# Minibinder variants against peptidyl-tRNA hydrolase

The target is peptidyl-tRNA hydrolase: MELKQIMIIRKDLKLSRGKLAVQVAHASVTSADKSKFKSEWLNHIQKKAVLKCEDLNELLSLFEKAKREGLPCALIRDAGRTEIPAGTVTCVGIGPAPEKDIDKITGDLKLL

Starting binder: HLSAQEMVEAFTALALEVISGLAGIDAVNNPKFRKARAEAIKSFKETGEFSETLDNFADMLDELVEEIEAN

This is the structural model for those sequences.
């Protein structure tokens, strides 16, 4: 059984690479902390991917789909110290979980 | 479940991995990036300000990447 975690960002936000990296890391750690697969995933290659989606509506749709499938996931909001409004949803983390279950959520998304 | 301090340490370590991929560099093993991470961890211990610590760290990452790209 192969385990995978993914993080999804919005293409329509203009975040610097440093700010994006912190948001993605936030999503990864928060999602992993909720997963019953955390320890197994941490003891292996810790397969991760960062994907992009078009906008907030798509990001929320993917998040809600992950929740319906019972997958560990996290929705990350900006704290209001950037050029974007406080509480803006920036990133979603999903997993770690079996790759087959993750791929059902993310099937057509492109790598960042 | 992770404490706030443990989360800062995990977030900053993982951010070095992510910025490495985003910028096509090896930030994880770079002394300047490792120093920036150590400073962020220390700042959180002193202030307890989670969001401010991570936002400042993000700015430090941006500056370091720009430095590398200028060379």
């Amino acid at each position: 059984m192969e385990l995978k975690q993914i993080m999804i960002i919005r293409k329509d936000l203009k975040l610097s690479r440093g700010k994006l990296a912190v948001q993605v890391a936030h999503a990864s750690v928060t999602s992993a902390d909720k997963s019953k697969f955390k320890s197994e995933w941490l003891n292996h290659i810790q397969k991760k991917a960062v994907l992009k989606c078009e906008d907030l509506n798509e990001l929320l749709s993917l998040f809600e789909k992950a929740k319906r499938e019972g997958l560990p996931c996290a929705l990350i909001r900006d704290a209001g110290r950037t050029e974007i409004p406080a509480g803006t949803v920036t990133c979603v983390g999903i997993g770690p979980a079996p790759e087959k279950d993750i791929d059902k959520i993310t099937g057509d998304l492109k790598l960042l | 479940h992770l404490s706030a301090q443990e989360m800062v340490e995990a977030f900053t370590a993982l951010a070095l991995e992510v910025i490495s991929g985003l910028a096509g560099i090896d930030a994880v093993n770079n002394p300047k990036f490792r120093k920036a991470r150590a400073e962020a961890i220390k700042s959180f211990k002193e202030t307890g300000e989670f969001s401010e610590t991570l936002d400042n760290f993000a700015d430090m990452l941006d500056e370091l990447v720009e430095e590398i790209e200028a060379n």

All structures and binding effects here are predicted by computation, not measured in a laboratory.

## The helix 3 edge and the helix 1 face

The first step makes S51W in binder helix 3, where serine only grazes target A79 and R81. The predicted effect on binding is neutral. The tryptophan lies against target H26 and R81, but covering more of this edge seems to add little. The starting design remains the running best.

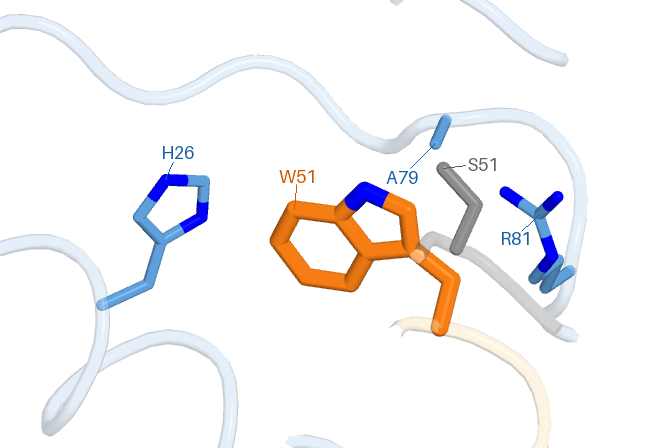
S51W near target H26, A79 and R81, with the old side chain gray, the new one orange and target residues blue. Throughout, dashed lines are the polar contacts of just the one model drawn; the text counts only contacts that most of the models share.

L14D and A15L come together in helix 1. Binder L14 rests on target A25, S28 and K48, and binder A15 on target A21 and V22. If both are made, binding is likely to be far poorer. D14 forms a salt bridge with target K48 but gives up the leucine's packing, while L15 additionally reaches target A25. Binder A10, I19 and L54 lose contacts, so the larger L15 may be wedging the surfaces apart, though the step does not separate the changes. Neither is kept.

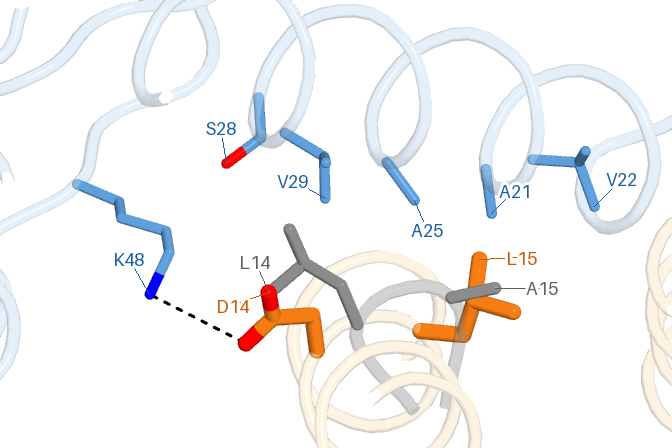
L14D and A15L with target A21, V22, A25, S28, V29 and K48.

The next step pairs E17Y with L22A. Binder E17 just brushes target K48, while binder L22 nestles among target R17, L20, A21 and L112. The pair is predicted to render the binder far less potent than the running best, and is dropped. The variant cannot be placed reliably on the target, so its contacts are unknown. Losing the leucine's hydrophobic packing is a plausible cause, but the tyrosine may contribute.

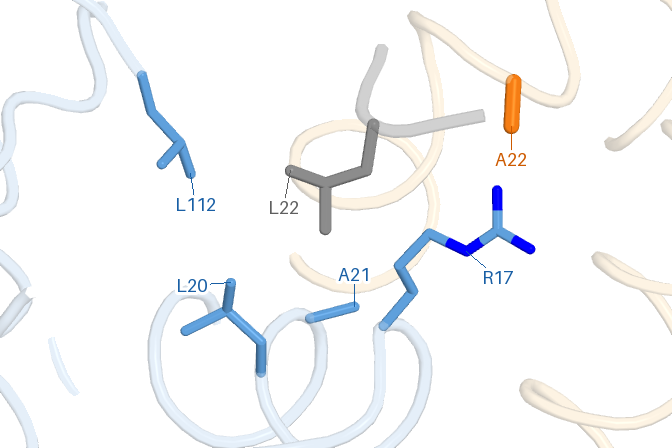
L22A, with the variant laid onto the earlier design's pose, beside target R17, L20, A21 and L112.

## Polar contacts of helix 3 and the patch around target A25

S51D and D62G both alter helix 3. Binder S51 skims target A79 and R81, and binder D62 hydrogen-bonds to target S16 and the backbone of G18. Against the running best, the predicted advantage goes to the variant. D51 settles against target A79, while G62 loses the hydrogen bonds and scarcely reaches target G18. Binder L2, F11 and F50 gain contact with target D33, A25 and H26, respectively, so a shift in seating may outweigh the losses. Both changes carry forward.

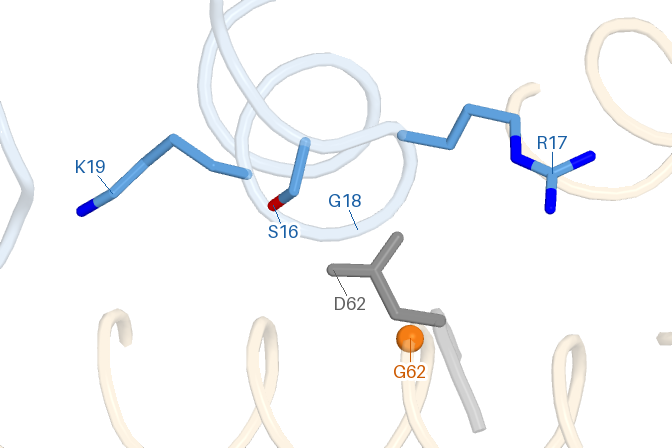
D62G beside target S16, R17, G18 and K19.

F11Y and I19M follow in helix 1, where binder F11 covers target A25, H26 and V29, and binder I19 meets target R17 and A21. Carrying both, the binder is expected to attach much less firmly. Y11 loses target A25, M19 loses target A21, and binder H1 and L2 let go of target D33. The added hydroxyl may fit this largely nonpolar patch badly, or flexible methionine may fill its site less well than isoleucine. The pair is set aside.

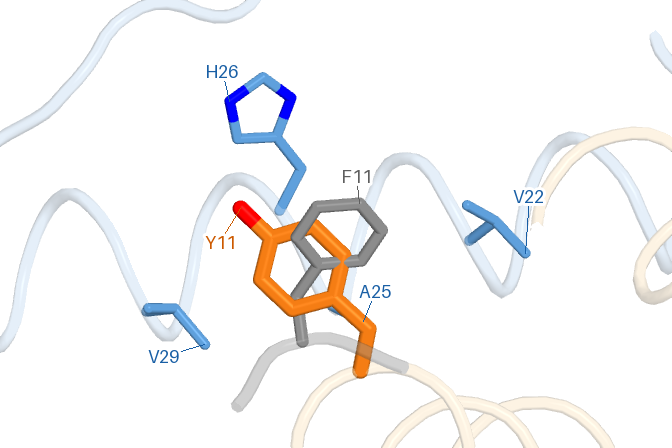
F11Y among target V22, A25, H26 and V29.

E69W replaces a helix 3 glutamate that forms a salt bridge with target R17. Where this change is made, computed affinity falls steeply. Tryptophan still leans on the arginine but cannot pair with its charge, which suggests that the salt bridge matters more here than contact alone. Binder E69 stays.

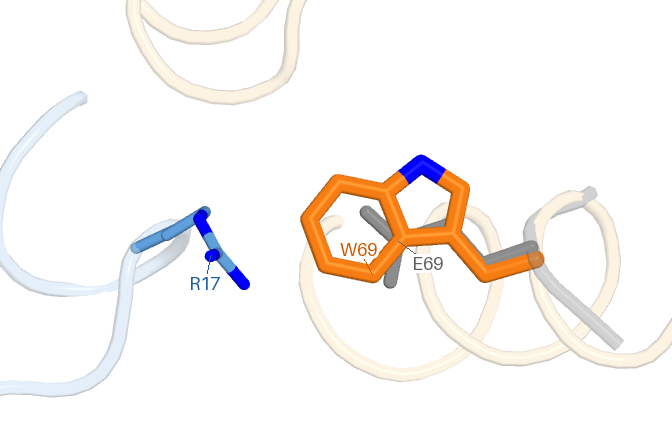
E69W next to target R17.

The next step combines L14V with G62D. In the running best, binder L14 touches target A25, and binder G62 is only marginally in reach of target G18. The computed call on binding is favorable. V14 contacts target A25 and K48, the restored D62 again hydrogen-bonds to target S16 and the G18 backbone, and binder E17 gains a salt bridge with target K48. Aspartate suits the exposed backbone amides at the start of a helix, and the smaller valine may make room for the new bridge, but neither change can be credited alone. Both enter the running best.

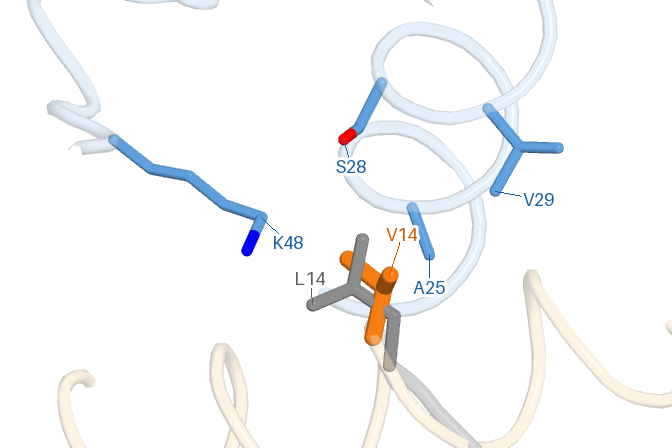
L14V with target A25, S28, V29 and K48.

## Along the target helix from R17 to V29

V18Y and A58Q enlarge a residue on each contacting helix. Binder V18 sits against target A21 and V24, and binder A58 against target G18, K19 and V22. With both made, binding is likely to be comparable. Y18 extends to target A25 and V50, and Q58 adds a hydrogen bond to target Q23. However, binder L22 loses target L112 and binder D59 loses its salt bridge with target K19, so gains and losses may cancel. The running best is unchanged.

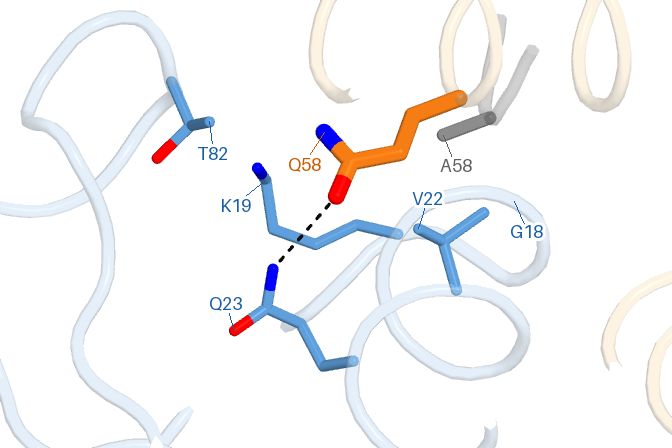
A58Q among target G18, K19, V22, Q23 and T82.

F11I changes the helix 1 phenylalanine, which now lies over target V22, A25 and V29. This is predicted to make the binder more potent than the running best. I11 contacts target A25, H26 and V29, and binder F57 comes to rest on target V22. A compact aliphatic side chain probably fits this surface better than a ring and lets its neighbors settle. The change carries forward.

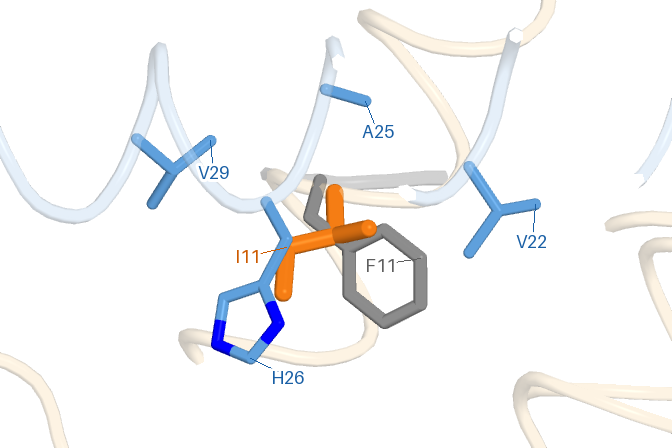
F11I against target V22, A25, H26 and V29.

I19L and V65I are made together. Binder I19 contacts target R17 and A21, while binder V65, in helix 3, makes only glancing contact with target R17. The modelled comparison with the running best is a tie. L19 keeps the same partners and I65 stays peripheral, as might be expected from swaps between similar hydrophobic residues. Neither is adopted.

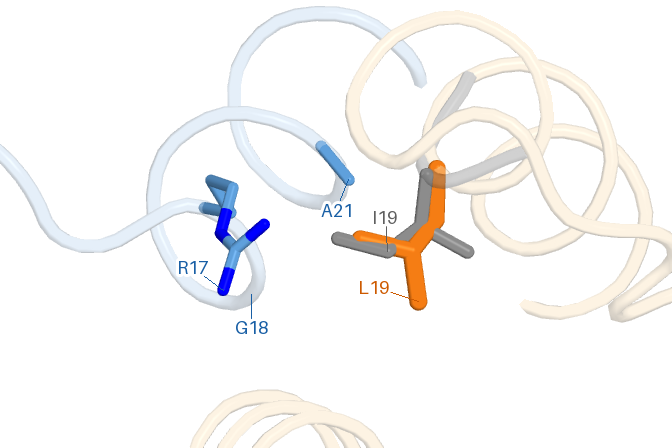
I19L beside target R17, G18 and A21.

## The helix 3 face and neighboring position 19

D51E and L61F alter binder residues that touch target A79 and G18, respectively. Carrying the pair, the binder is predicted to attach with about equal firmness. E51 stays on target A79, F61 only skirts target G18 and A21, and binder A15 loses target V22. The added bulk apparently finds no pocket to fill, and the running best stands.

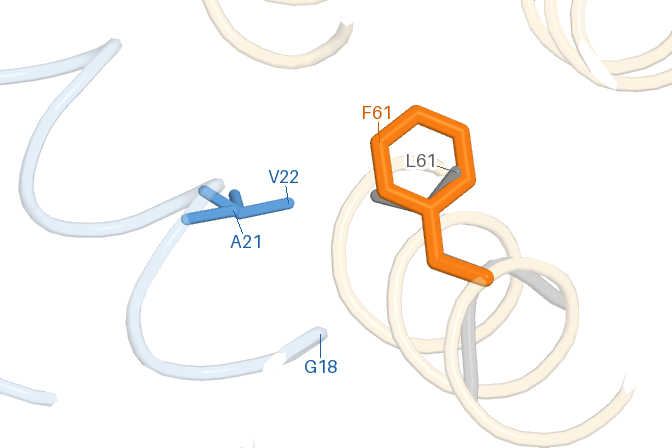
L61F near target G18, A21 and V22.

The next step makes D51A and L54F. Binder D51 lies against target A79, and binder L54 has only faint contact with target V22. Predicted affinity is preserved. A51 largely withdraws from target A79, F54 presses on target V22, and binder F50 loses target H26. The new packing may offset the losses, or the acid at position 51 may matter little. Neither change is kept.

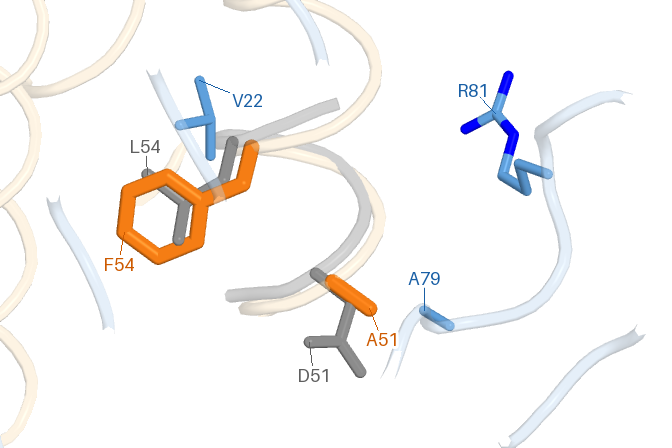
D51A and L54F with target V22, A79 and R81.

I19L is now paired with D55S. Binder I19 rests on target R17 and A21, while binder D55 contacts target R81 and holds target K19 through a salt bridge and a backbone hydrogen bond. The computed call is neutral. L19 retains its partners and S55 still touches target R81, but the bonds to K19 disappear. Nearby binder D59, which also pairs with that lysine, may make the loss tolerable. The pair is not carried forward.

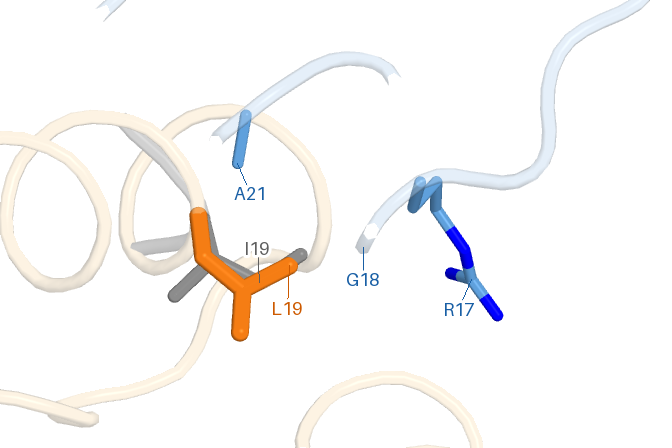
I19L with target R17, G18 and A21.

## Around target K48, R17 and V29

V14D puts an acid where the binder's valine meets target A25. If it is made, binding is likely to be comparable. D14 keeps that contact and forms a salt bridge with target K48, while binder E17 loses its own, so one bridge seems simply to replace another. This tolerance points toward A15L as the trouble in the earlier L14D and A15L pair, although the backgrounds differ. V14 stays.

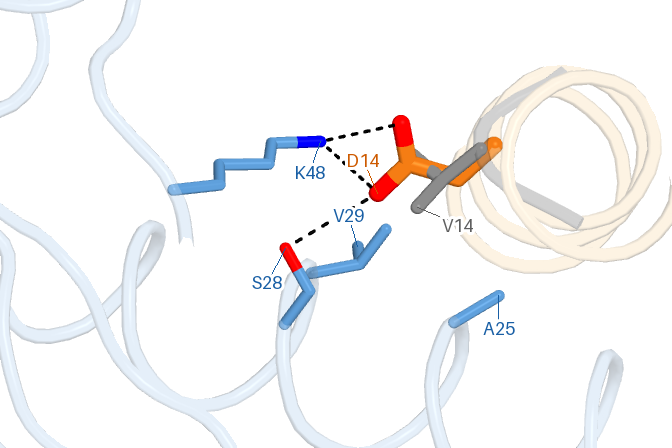
V14D near target A25, S28, V29 and K48.

E69D shortens the binder acid that pairs with target R17. The variant is predicted to be about as potent as the running best. D69 maintains the salt bridge, though binder A58 loses touch with target G18. Taken with E69W, this suggests that charge matters more here than exact length. E69 is retained.

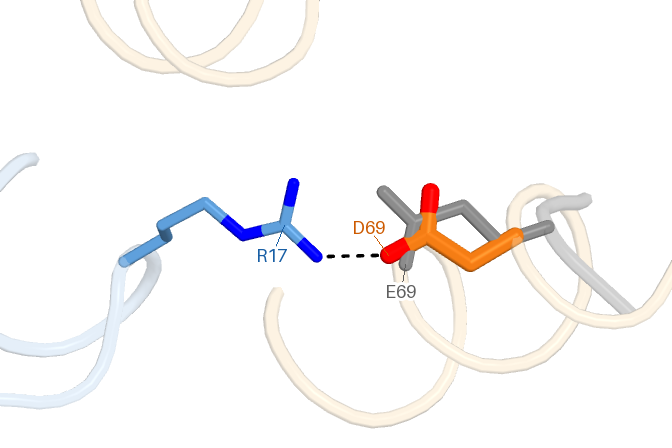
E69D next to target R17.

V14F and I19D both fall in helix 1, where binder V14 touches target A25 and binder I19 touches target R17 and A21. The predicted advantage goes to the running best, by a wide margin. F14 spreads over target M7, V24, A25, S28 and K48, and binder E17 loses its bridge to that lysine. D19 gains a salt bridge with target R17 but leaves target A21. Crowding by the ring, lost hydrophobic cover at position 19, or both may outweigh the added contacts. The pair is dropped.

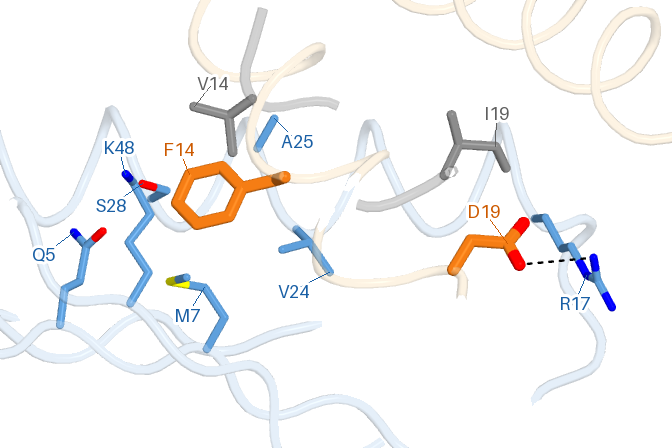
V14F and I19D, with the old binder laid onto the new pose, among target Q5, M7, R17, V24, A25, S28 and K48.

I11V trims the binder isoleucine that sits on target A25, H26 and V29. With this change, the binder is expected to attach about as firmly. Valine reaches the same residues, although binder F57 loses target V22, so either branched side chain appears to suit the patch. I11 remains.

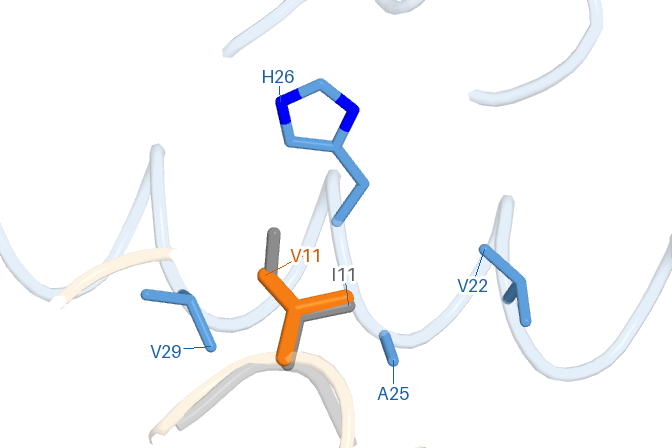
I11V among target V22, A25, H26 and V29.

## The whole interface

The best design overall carries F11I, L14V and S51D, with its original D62 restored, and is predicted to bind far better than the start.

Final binder: HLSAQEMVEAITAVALEVISGLAGIDAVNNPKFRKARAEAIKSFKETGEFDETLDNFADMLDELVEEIEAN

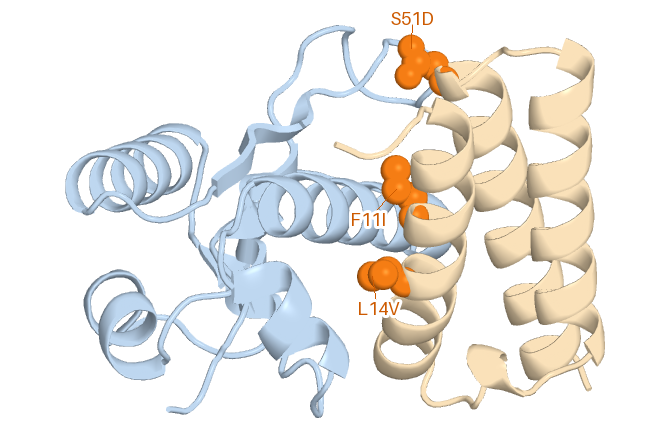
The final complex, with the target pale blue, the binder pale orange and side chains that differ from the start as orange spheres.

The predictions favor a face of small and medium aliphatic side chains on binder helix 1, laid along the target helix from R17 to V29. The clearest case is binder position 11, where isoleucine improves on phenylalanine and valine does about as well as isoleucine. Position 14 takes valine, or aspartate paired with target K48, and position 19 takes isoleucine or leucine over target R17 and A21. Binder A15, V18 and L22 fill out this face, while H1 and L2 hold target D33.

On helix 3, the predictions favor acids facing the target's basic and polar groups. Binder position 69 calls for glutamate or aspartate opposite target R17. Binder D62 bonds to target S16 and G18, and binder D55 and D59 pair with target K19, although D62 and D55 can each be lost in a paired change without a predicted penalty. Position 51 accepts varied side chains, and extra bulk at binder positions 18, 54, 58, 61 and 65 brings no computed gain in the combinations tried.

The predictions argue against trading the acid at position 69 for tryptophan. They also disfavor L14D with A15L, E17Y with L22A, F11Y with I19M, and V14F with I19D, though the blame within each pair is unresolved. Overall, they favor compact hydrophobic packing bordered by matched charges over larger side chains that merely touch more of the target.